Client: My target is the acetyltransferase from Pseudomonadota that modifies the N-terminal alanine of ribosomal protein bS18. The site spans several strands, nearby loops and one helix face.

The target sequence is: MKIRLGLARAAEVPKVAAMARSLVEHGLPHTWDEQRLSRCLANSDYVVLVARDGKRVAGFAVMEFLEHRAHLSLMAVDAAFQGHGVGRALLRWLEETARTAGTFLIHLEVRAGNVDARKFYERVGFIEAGRRRRYYAGGEDAVRMARNIAVA

My starting minibinder, of 88 residues, is: NVEELKKSILEELDFVEAEGEEVLAGHEGSEDEEVIDLVEEFNEYMEAAKGYAEEFKKVTKNMSGIRRLFRMLVFYILLMKLILEALQ

Predicted structure:
Amino acid sequence: MKIRLGLARAAEVPKVAAMARSLVEHGLPHTWDEQRLSRCLANSDYVVLVARDGKRVAGFAVMEFLEHRAHLSLMAVDAAFQGHGVGRALLRWLEETARTAGTFLIHLEVRAGNVDARKFYERVGFIEAGRRRRYYAGGEDAVRMARNIAVA
Amino acid sequence: NVEELKKSILEELDFVEAEGEEVLAGHEGSEDEEVIDLVEEFNEYMEAAKGYAEEFKKVTKNMSGIRRLFRMLVFYILLMKLILEALQ
């Protein structure tokens, strides 16, 4: 397994949308469809980064760049590639690039009941920064997490 | 200082372009599919980066636009450096 990072291509949008639906939006309305992802590819305020093993999409992340902060809007790793550091590789590259470009804070939301994702983000340096009640359809709370990347 | 920032990132792009020409020349005619894909990806990123560089040279006082263009150049330069590392 040899993971390479790069920008998502238009041809990969259907695969990325399917992964978003099954891995992130399971049990929720499916709002990260092909059209939304295509708009992100065309908008330089967004980065859609893909981790590949050859031609296979192992994982992806969508990050929105704001003035001095960035929002990690989505991240997912294909089940076959989980446990191999793919998510960590995506985040490390995005963090380094964001820091170089003048971003000092990355933030995200995760389902309150997704203990594994919360532990993952904590291990990579995110801290809990708040809670949004009934943020998700069906009434589940979100935990807001943030990482200060301006500090050495 | 915006003008120093412009000079620095544009010089870095020139350096990556020069290094890329040498590294890619070493792979000319390769039949390795991975090498072919990497060379194509590098060239696509360089073309995009040059487009952003031309726009960046023209921007003067729009701080939001300056940040966006600098970010895009940083992004492409770092991706191209990864490709060059993989080709060596």

Consultant: Every structure and outcome here reflects a prediction model's picture of the interface, with nothing measured at the bench. The binder's second and third helices cover a hydrophobic patch around target Leu7, Val47 and Trp93, bordered by charged residues. Each round is compared with the reference, the best design so far.

Client: What does Arg71Thr do to the binder?

Consultant: It underperforms badly in silico. Arg71, on the third helix, forms a salt bridge with target Asp45, hydrogen-bonds to the Ser44 backbone and lies against Phe65 and Ala101. Threonine probably cannot span those partners, and no reliable complex emerges.

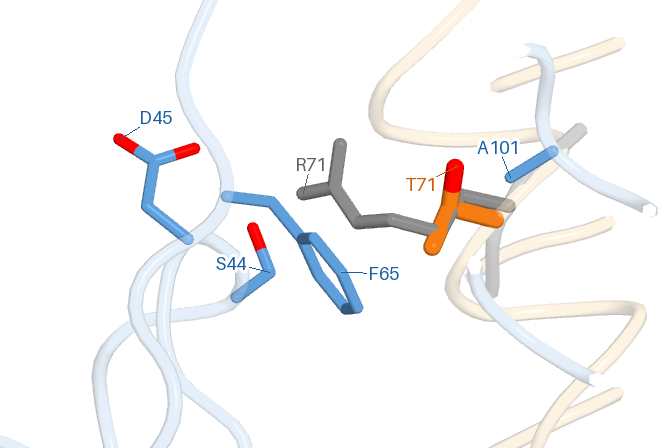
Arg71Thr, with the old side chain gray, the new one orange, and target Ser44, Asp45, Phe65 and Ala101 blue. The close-ups each come from a single predicted structure, whose polar contacts are dashed; a bond that most other predictions lack is treated as absent in the text.

Client: And Val74His, a turn along?

Consultant: Binding becomes much less likely, by the model, which cannot place the binder with confidence. Valine rests on target Thr100, where a larger, more polar ring may fit poorly.

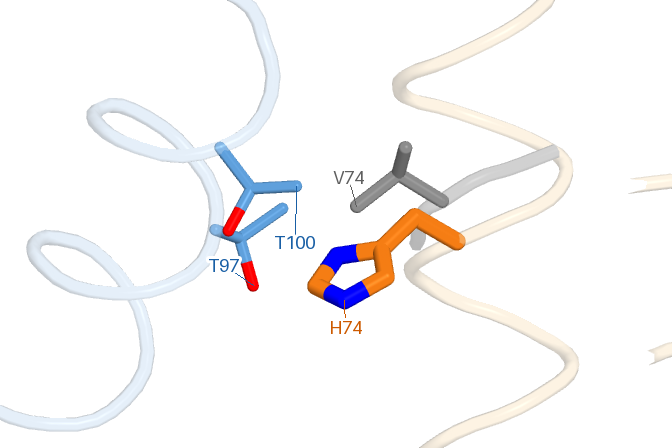
Val74His beside target Thr97 and Thr100.

Client: What about Leu82Asp?

Consultant: It is predicted to bind far more weakly. Leucine, late in the third helix, touches target Trp93, and a charge beside that ring is plausibly costly. There is no dependable structure to inspect.

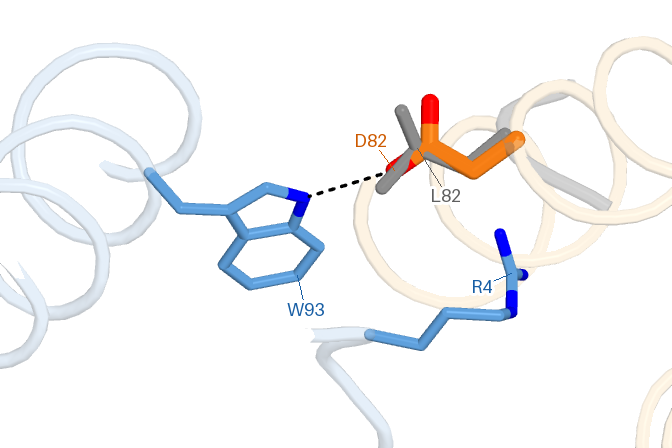
Leu82Asp with target Arg4 and Trp93.

Client: Suppose Arg71Phe, Met72Asn and Leu78Ile come together?

Consultant: They underperform heavily in silico. Arg71's polar bonding is forfeited, while the residues touching target Ser44 and Thr97, Met72 and Leu78 respectively, also change. The binder's placement is uncertain, and blame cannot be divided.

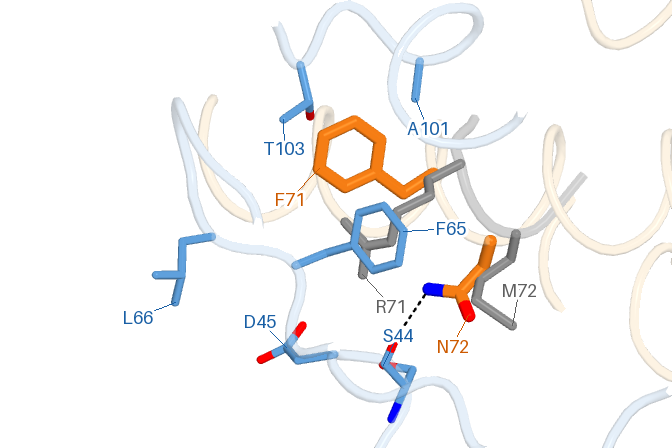
Arg71Phe and Met72Asn near target Ser44, Asp45, Phe65 and Ala101.

Client: How does Tyr76Arg fare?

Consultant: It is predicted to bind more tightly and becomes the reference. Tyrosine leans on target Leu7, which arginine only grazes, and binder Phe75 trades target Leu7 for Phe65. These contacts do not clearly explain the gain.

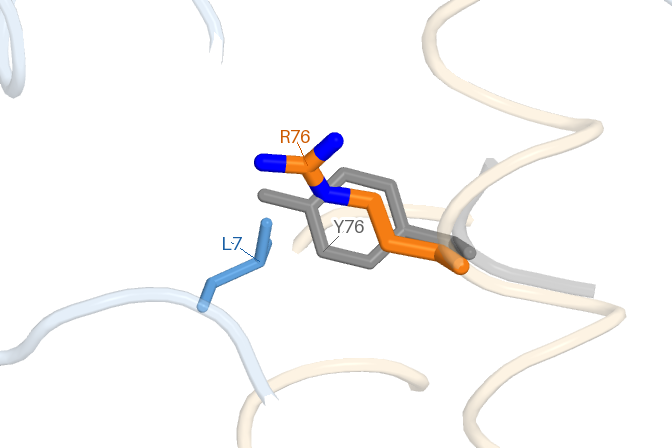
Tyr76Arg beside target Leu7.

Client: What about Asp37Gly, Leu79Phe and Ala86Gly?

Consultant: By the model, that design is far less likely to bind, and it finds no convincing fit. Asp37's salt bridge to target Lys55 is removed, phenylalanine may crowd target Leu7 and Trp93, and glycines can loosen helices. Any of these could contribute.

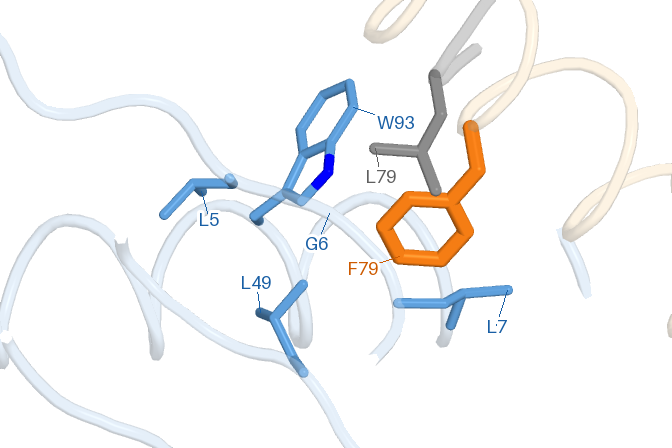
Leu79Phe among target Gly6, Leu7, Leu49 and Trp93.

Client: And Arg71Gln, Val74Glu and Leu78Pro?

Consultant: This round underperforms severely in silico, leaving no trustworthy complex. It removes the charge paired with target Asp45, puts an acid by Thr100 and introduces proline, which may kink the binder's third helix.

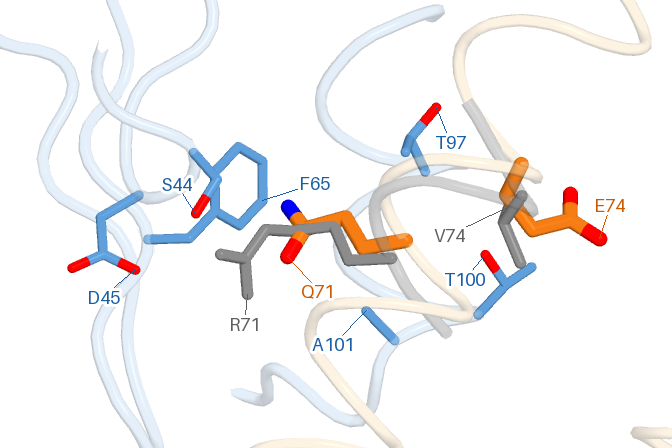
Arg71Gln and Val74Glu near target Asp45, Phe65 and Thr100.

Client: What happens with Tyr45Phe, on the second helix?

Consultant: Predicted binding is much weaker. Tyrosine touches target Leu7 and hydrogen-bonds to its backbone. Phenylalanine lacks the hydroxyl, a likely cause, though the new arrangement is too uncertain to read.

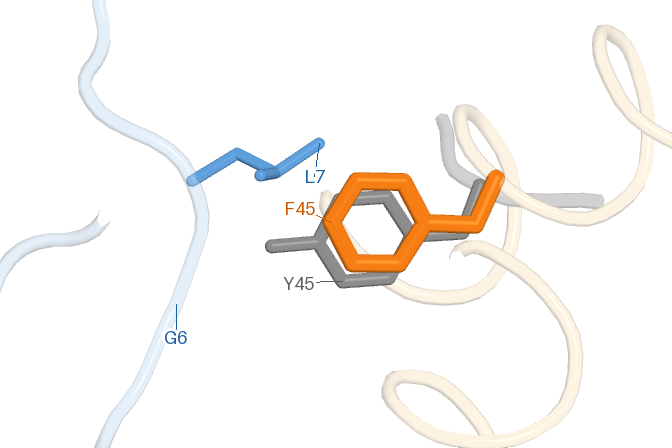
Tyr45Phe beside target Gly6 and Leu7.

Client: How about Leu82Val?

Consultant: It underperforms in silico. The shorter valine loses target Trp93, perhaps for lack of reach. Elsewhere, contacts with target Lys55 and Thr97 drop away while others form with Gly6 and Leu7.

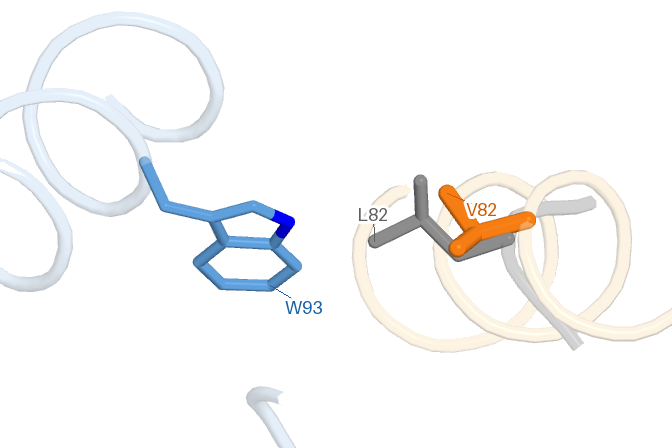
Leu82Val with target Trp93.

Client: And Leu78Arg?

Consultant: It outperforms the reference in silico by a wide margin and is kept alongside Tyr76Arg. Arginine preserves leucine's packing against target Trp93 and Thr97, adding a salt bridge to Glu96 and a hydrogen bond to Thr97. Its stem apparently does leucine's job while its tip reaches polar partners.

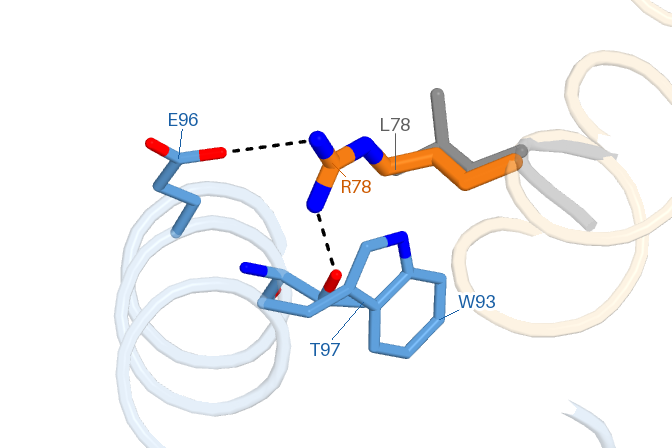
Leu78Arg with target Trp93, Glu96 and Thr97.

Client: What does Tyr45Phe do on this reference?

Consultant: Again, it is predicted to bind far more weakly. This time the ring visibly stays against target Leu7 while the backbone hydrogen bond disappears, strengthening the case that the hydroxyl matters.

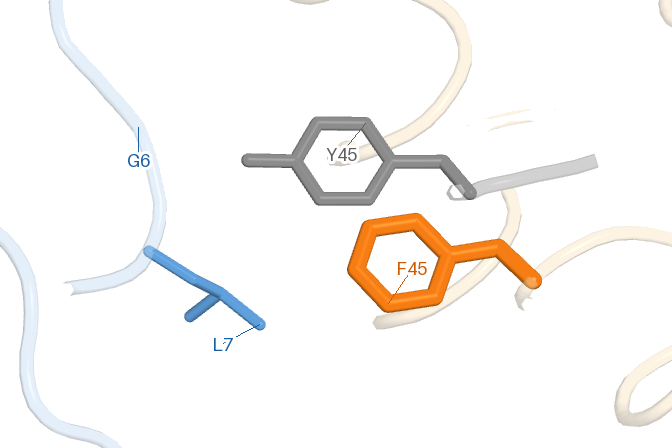
Tyr45Phe near target Gly6 and Leu7.

Client: What about Leu82Tyr?

Consultant: The model makes it less likely to bind. Tyrosine leaves target Trp93 for Arg4 and Leu5, hydrogen-bonding to the Leu5 backbone. Those new contacts seem not to compensate for replacing leucine.

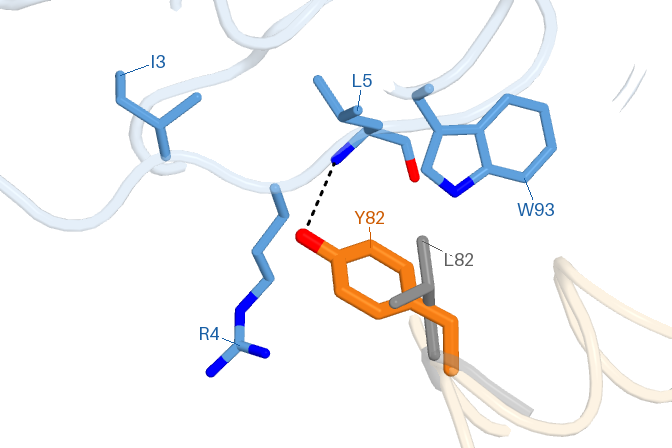
Leu82Tyr among target Ile3, Arg4, Leu5 and Trp93.

Client: And Asn62Asp, Phe70His and Phe75Ile together?

Consultant: Tighter binding is predicted, so all three join the reference. Isoleucine retains target Val47 and Trp93, gains Leu7 and gives up Phe65, Leu94 and Thr97. His70 only brushes target Ala101, where phenylalanine rested, and binder position 62, in a loop, has no lasting contact either way. No single mutation can take the credit.

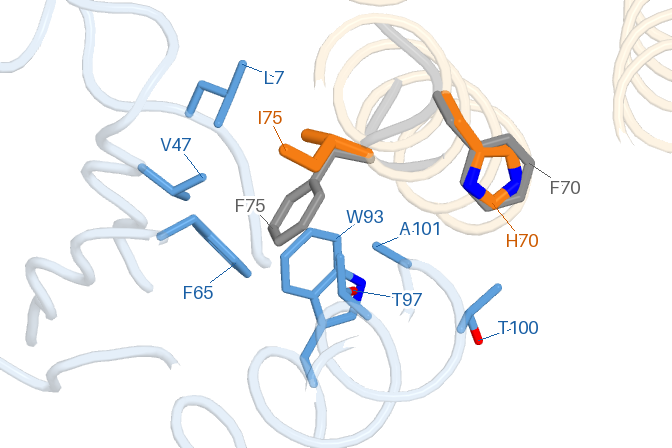
Phe75Ile and Phe70His near target Leu7, Val47, Trp93 and Ala101.

Client: What follows from Ile75Met?

Consultant: It underperforms in silico. Methionine keeps target Val47 and Trp93 but exchanges Leu7 for Thr97. Compact, branched isoleucine may suit this patch better than a flexible chain.

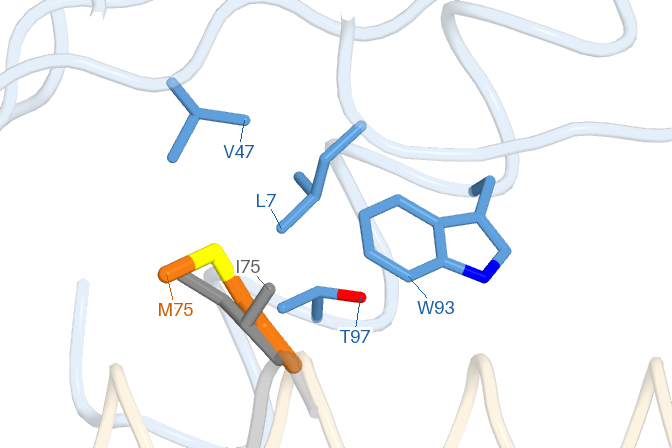
Ile75Met among target Leu7, Val47, Trp93 and Thr97.

Client: How do Leu38Phe, Arg71Val and Ile75Ala fare?

Consultant: They make binding much less likely, by the model. Position 38 still meets target Arg4, but valine loses the bonds to target Ser44 and Asp45, and alanine hardly reaches the hydrophobic patch. Both losses plausibly contribute.

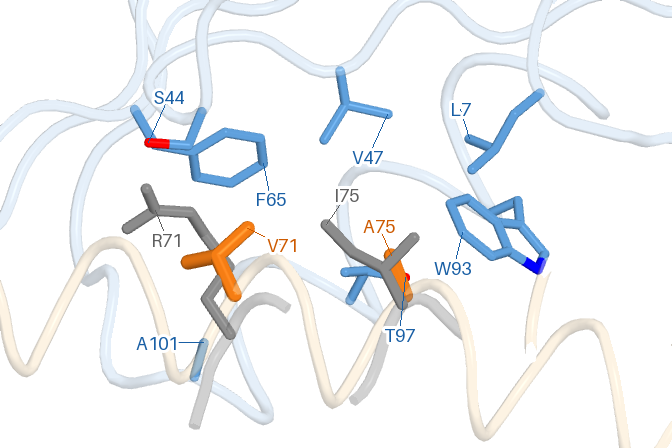
Arg71Val and Ile75Ala near target Leu7, Ser44, Phe65 and Trp93.

Client: And Arg71Thr on the current reference?

Consultant: It is predicted to bind more weakly. Threonine still touches target Phe65 and Ala101 but bonds to neither Ser44 nor Asp45, suggesting that packing alone cannot replace arginine's tip.

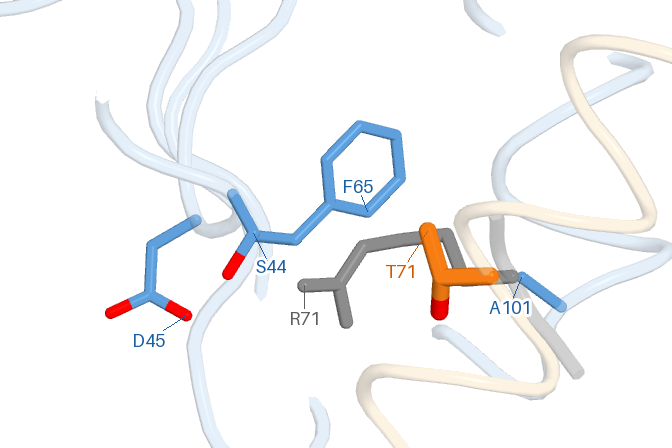
Arg71Thr with target Ser44, Asp45, Phe65 and Ala101.

Client: What about Tyr45Ile, Arg71Ser and Ile75Leu?

Consultant: The combination greatly underperforms in silico. Ile45 loses the hydrogen bond to target Leu7, Ser71 swaps arginine's network for a bond to the target Ala101 backbone, and Leu75 leaves target Leu7 and Trp93. Their effects cannot be separated.

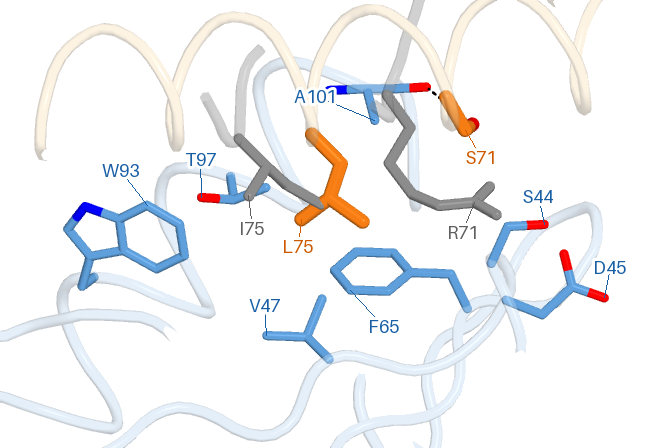
Ile75Leu and Arg71Ser near target Asp45, Val47, Trp93 and Ala101.

Client: And Glu44Asp, Arg71Lys and Leu79Val?

Consultant: Far weaker binding is predicted, although each mutation is conservative. Asp44 loses the salt bridge to target Arg9, and Val79 loses target Gly6. Lysine keeps target Asp45 but bonds to the backbone of Phe65 instead of Ser44. Binder Tyr45's hydrogen bond also goes. Reach and geometry appear to matter alongside charge.

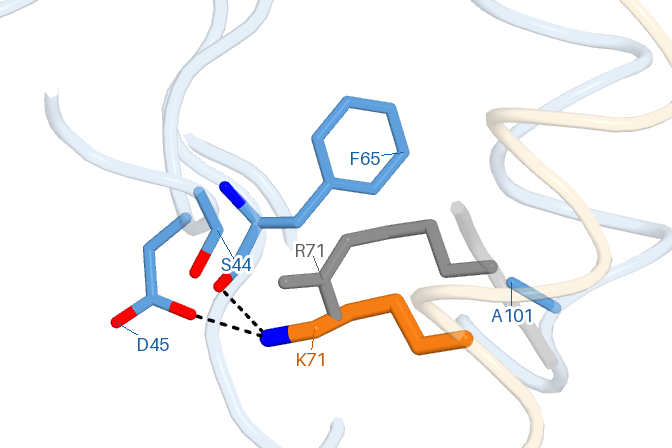
Arg71Lys with target Ser44, Asp45, Phe65 and Ala101.

Client: Which design comes out best overall?

Consultant: The one carrying Asn62Asp, Phe70His, Phe75Ile, Tyr76Arg and Leu78Arg. It far outperforms the start in silico, with a confidently predicted interface.

Its sequence is: NVEELKKSILEELDFVEAEGEEVLAGHEGSEDEEVIDLVEEFNEYMEAAKGYAEEFKKVTKDMSGIRRLHRMLVIRIRLMKLILEALQ

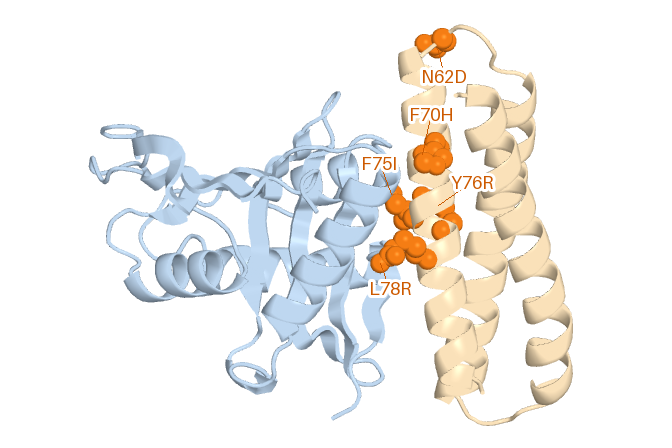
The final complex, with the target pale blue, the binder pale orange and side chains that differ from the start as orange spheres.

Client: So what does this target want from a binder?

Consultant: The predictions favor a hydrophobic center ringed by long polar side chains. Binder Ile75 and Leu79 cover the patch around target Leu7 and Trp93, with Val74 against target Thr100. Arginine suits binder position 71, reaching target Ser44 and Asp45, and position 78, reaching target Glu96 and Thr97. On the second helix, Tyr45 offers its hydroxyl to the target Leu7 backbone, while Asp37, Glu41 and Glu44 pair with target Lys55, Arg52 and Arg9, though no round isolates those acids.

The predictions argue against replacing binder Arg71, removing the Tyr45 hydroxyl, or putting histidine at 74 or methionine at 75. Leucine is preferred to aspartate, valine or tyrosine at 82, although its contact with target Trp93 is absent from the final design. Glycine and proline in the helices also look risky, but appear only in combination with other mutations.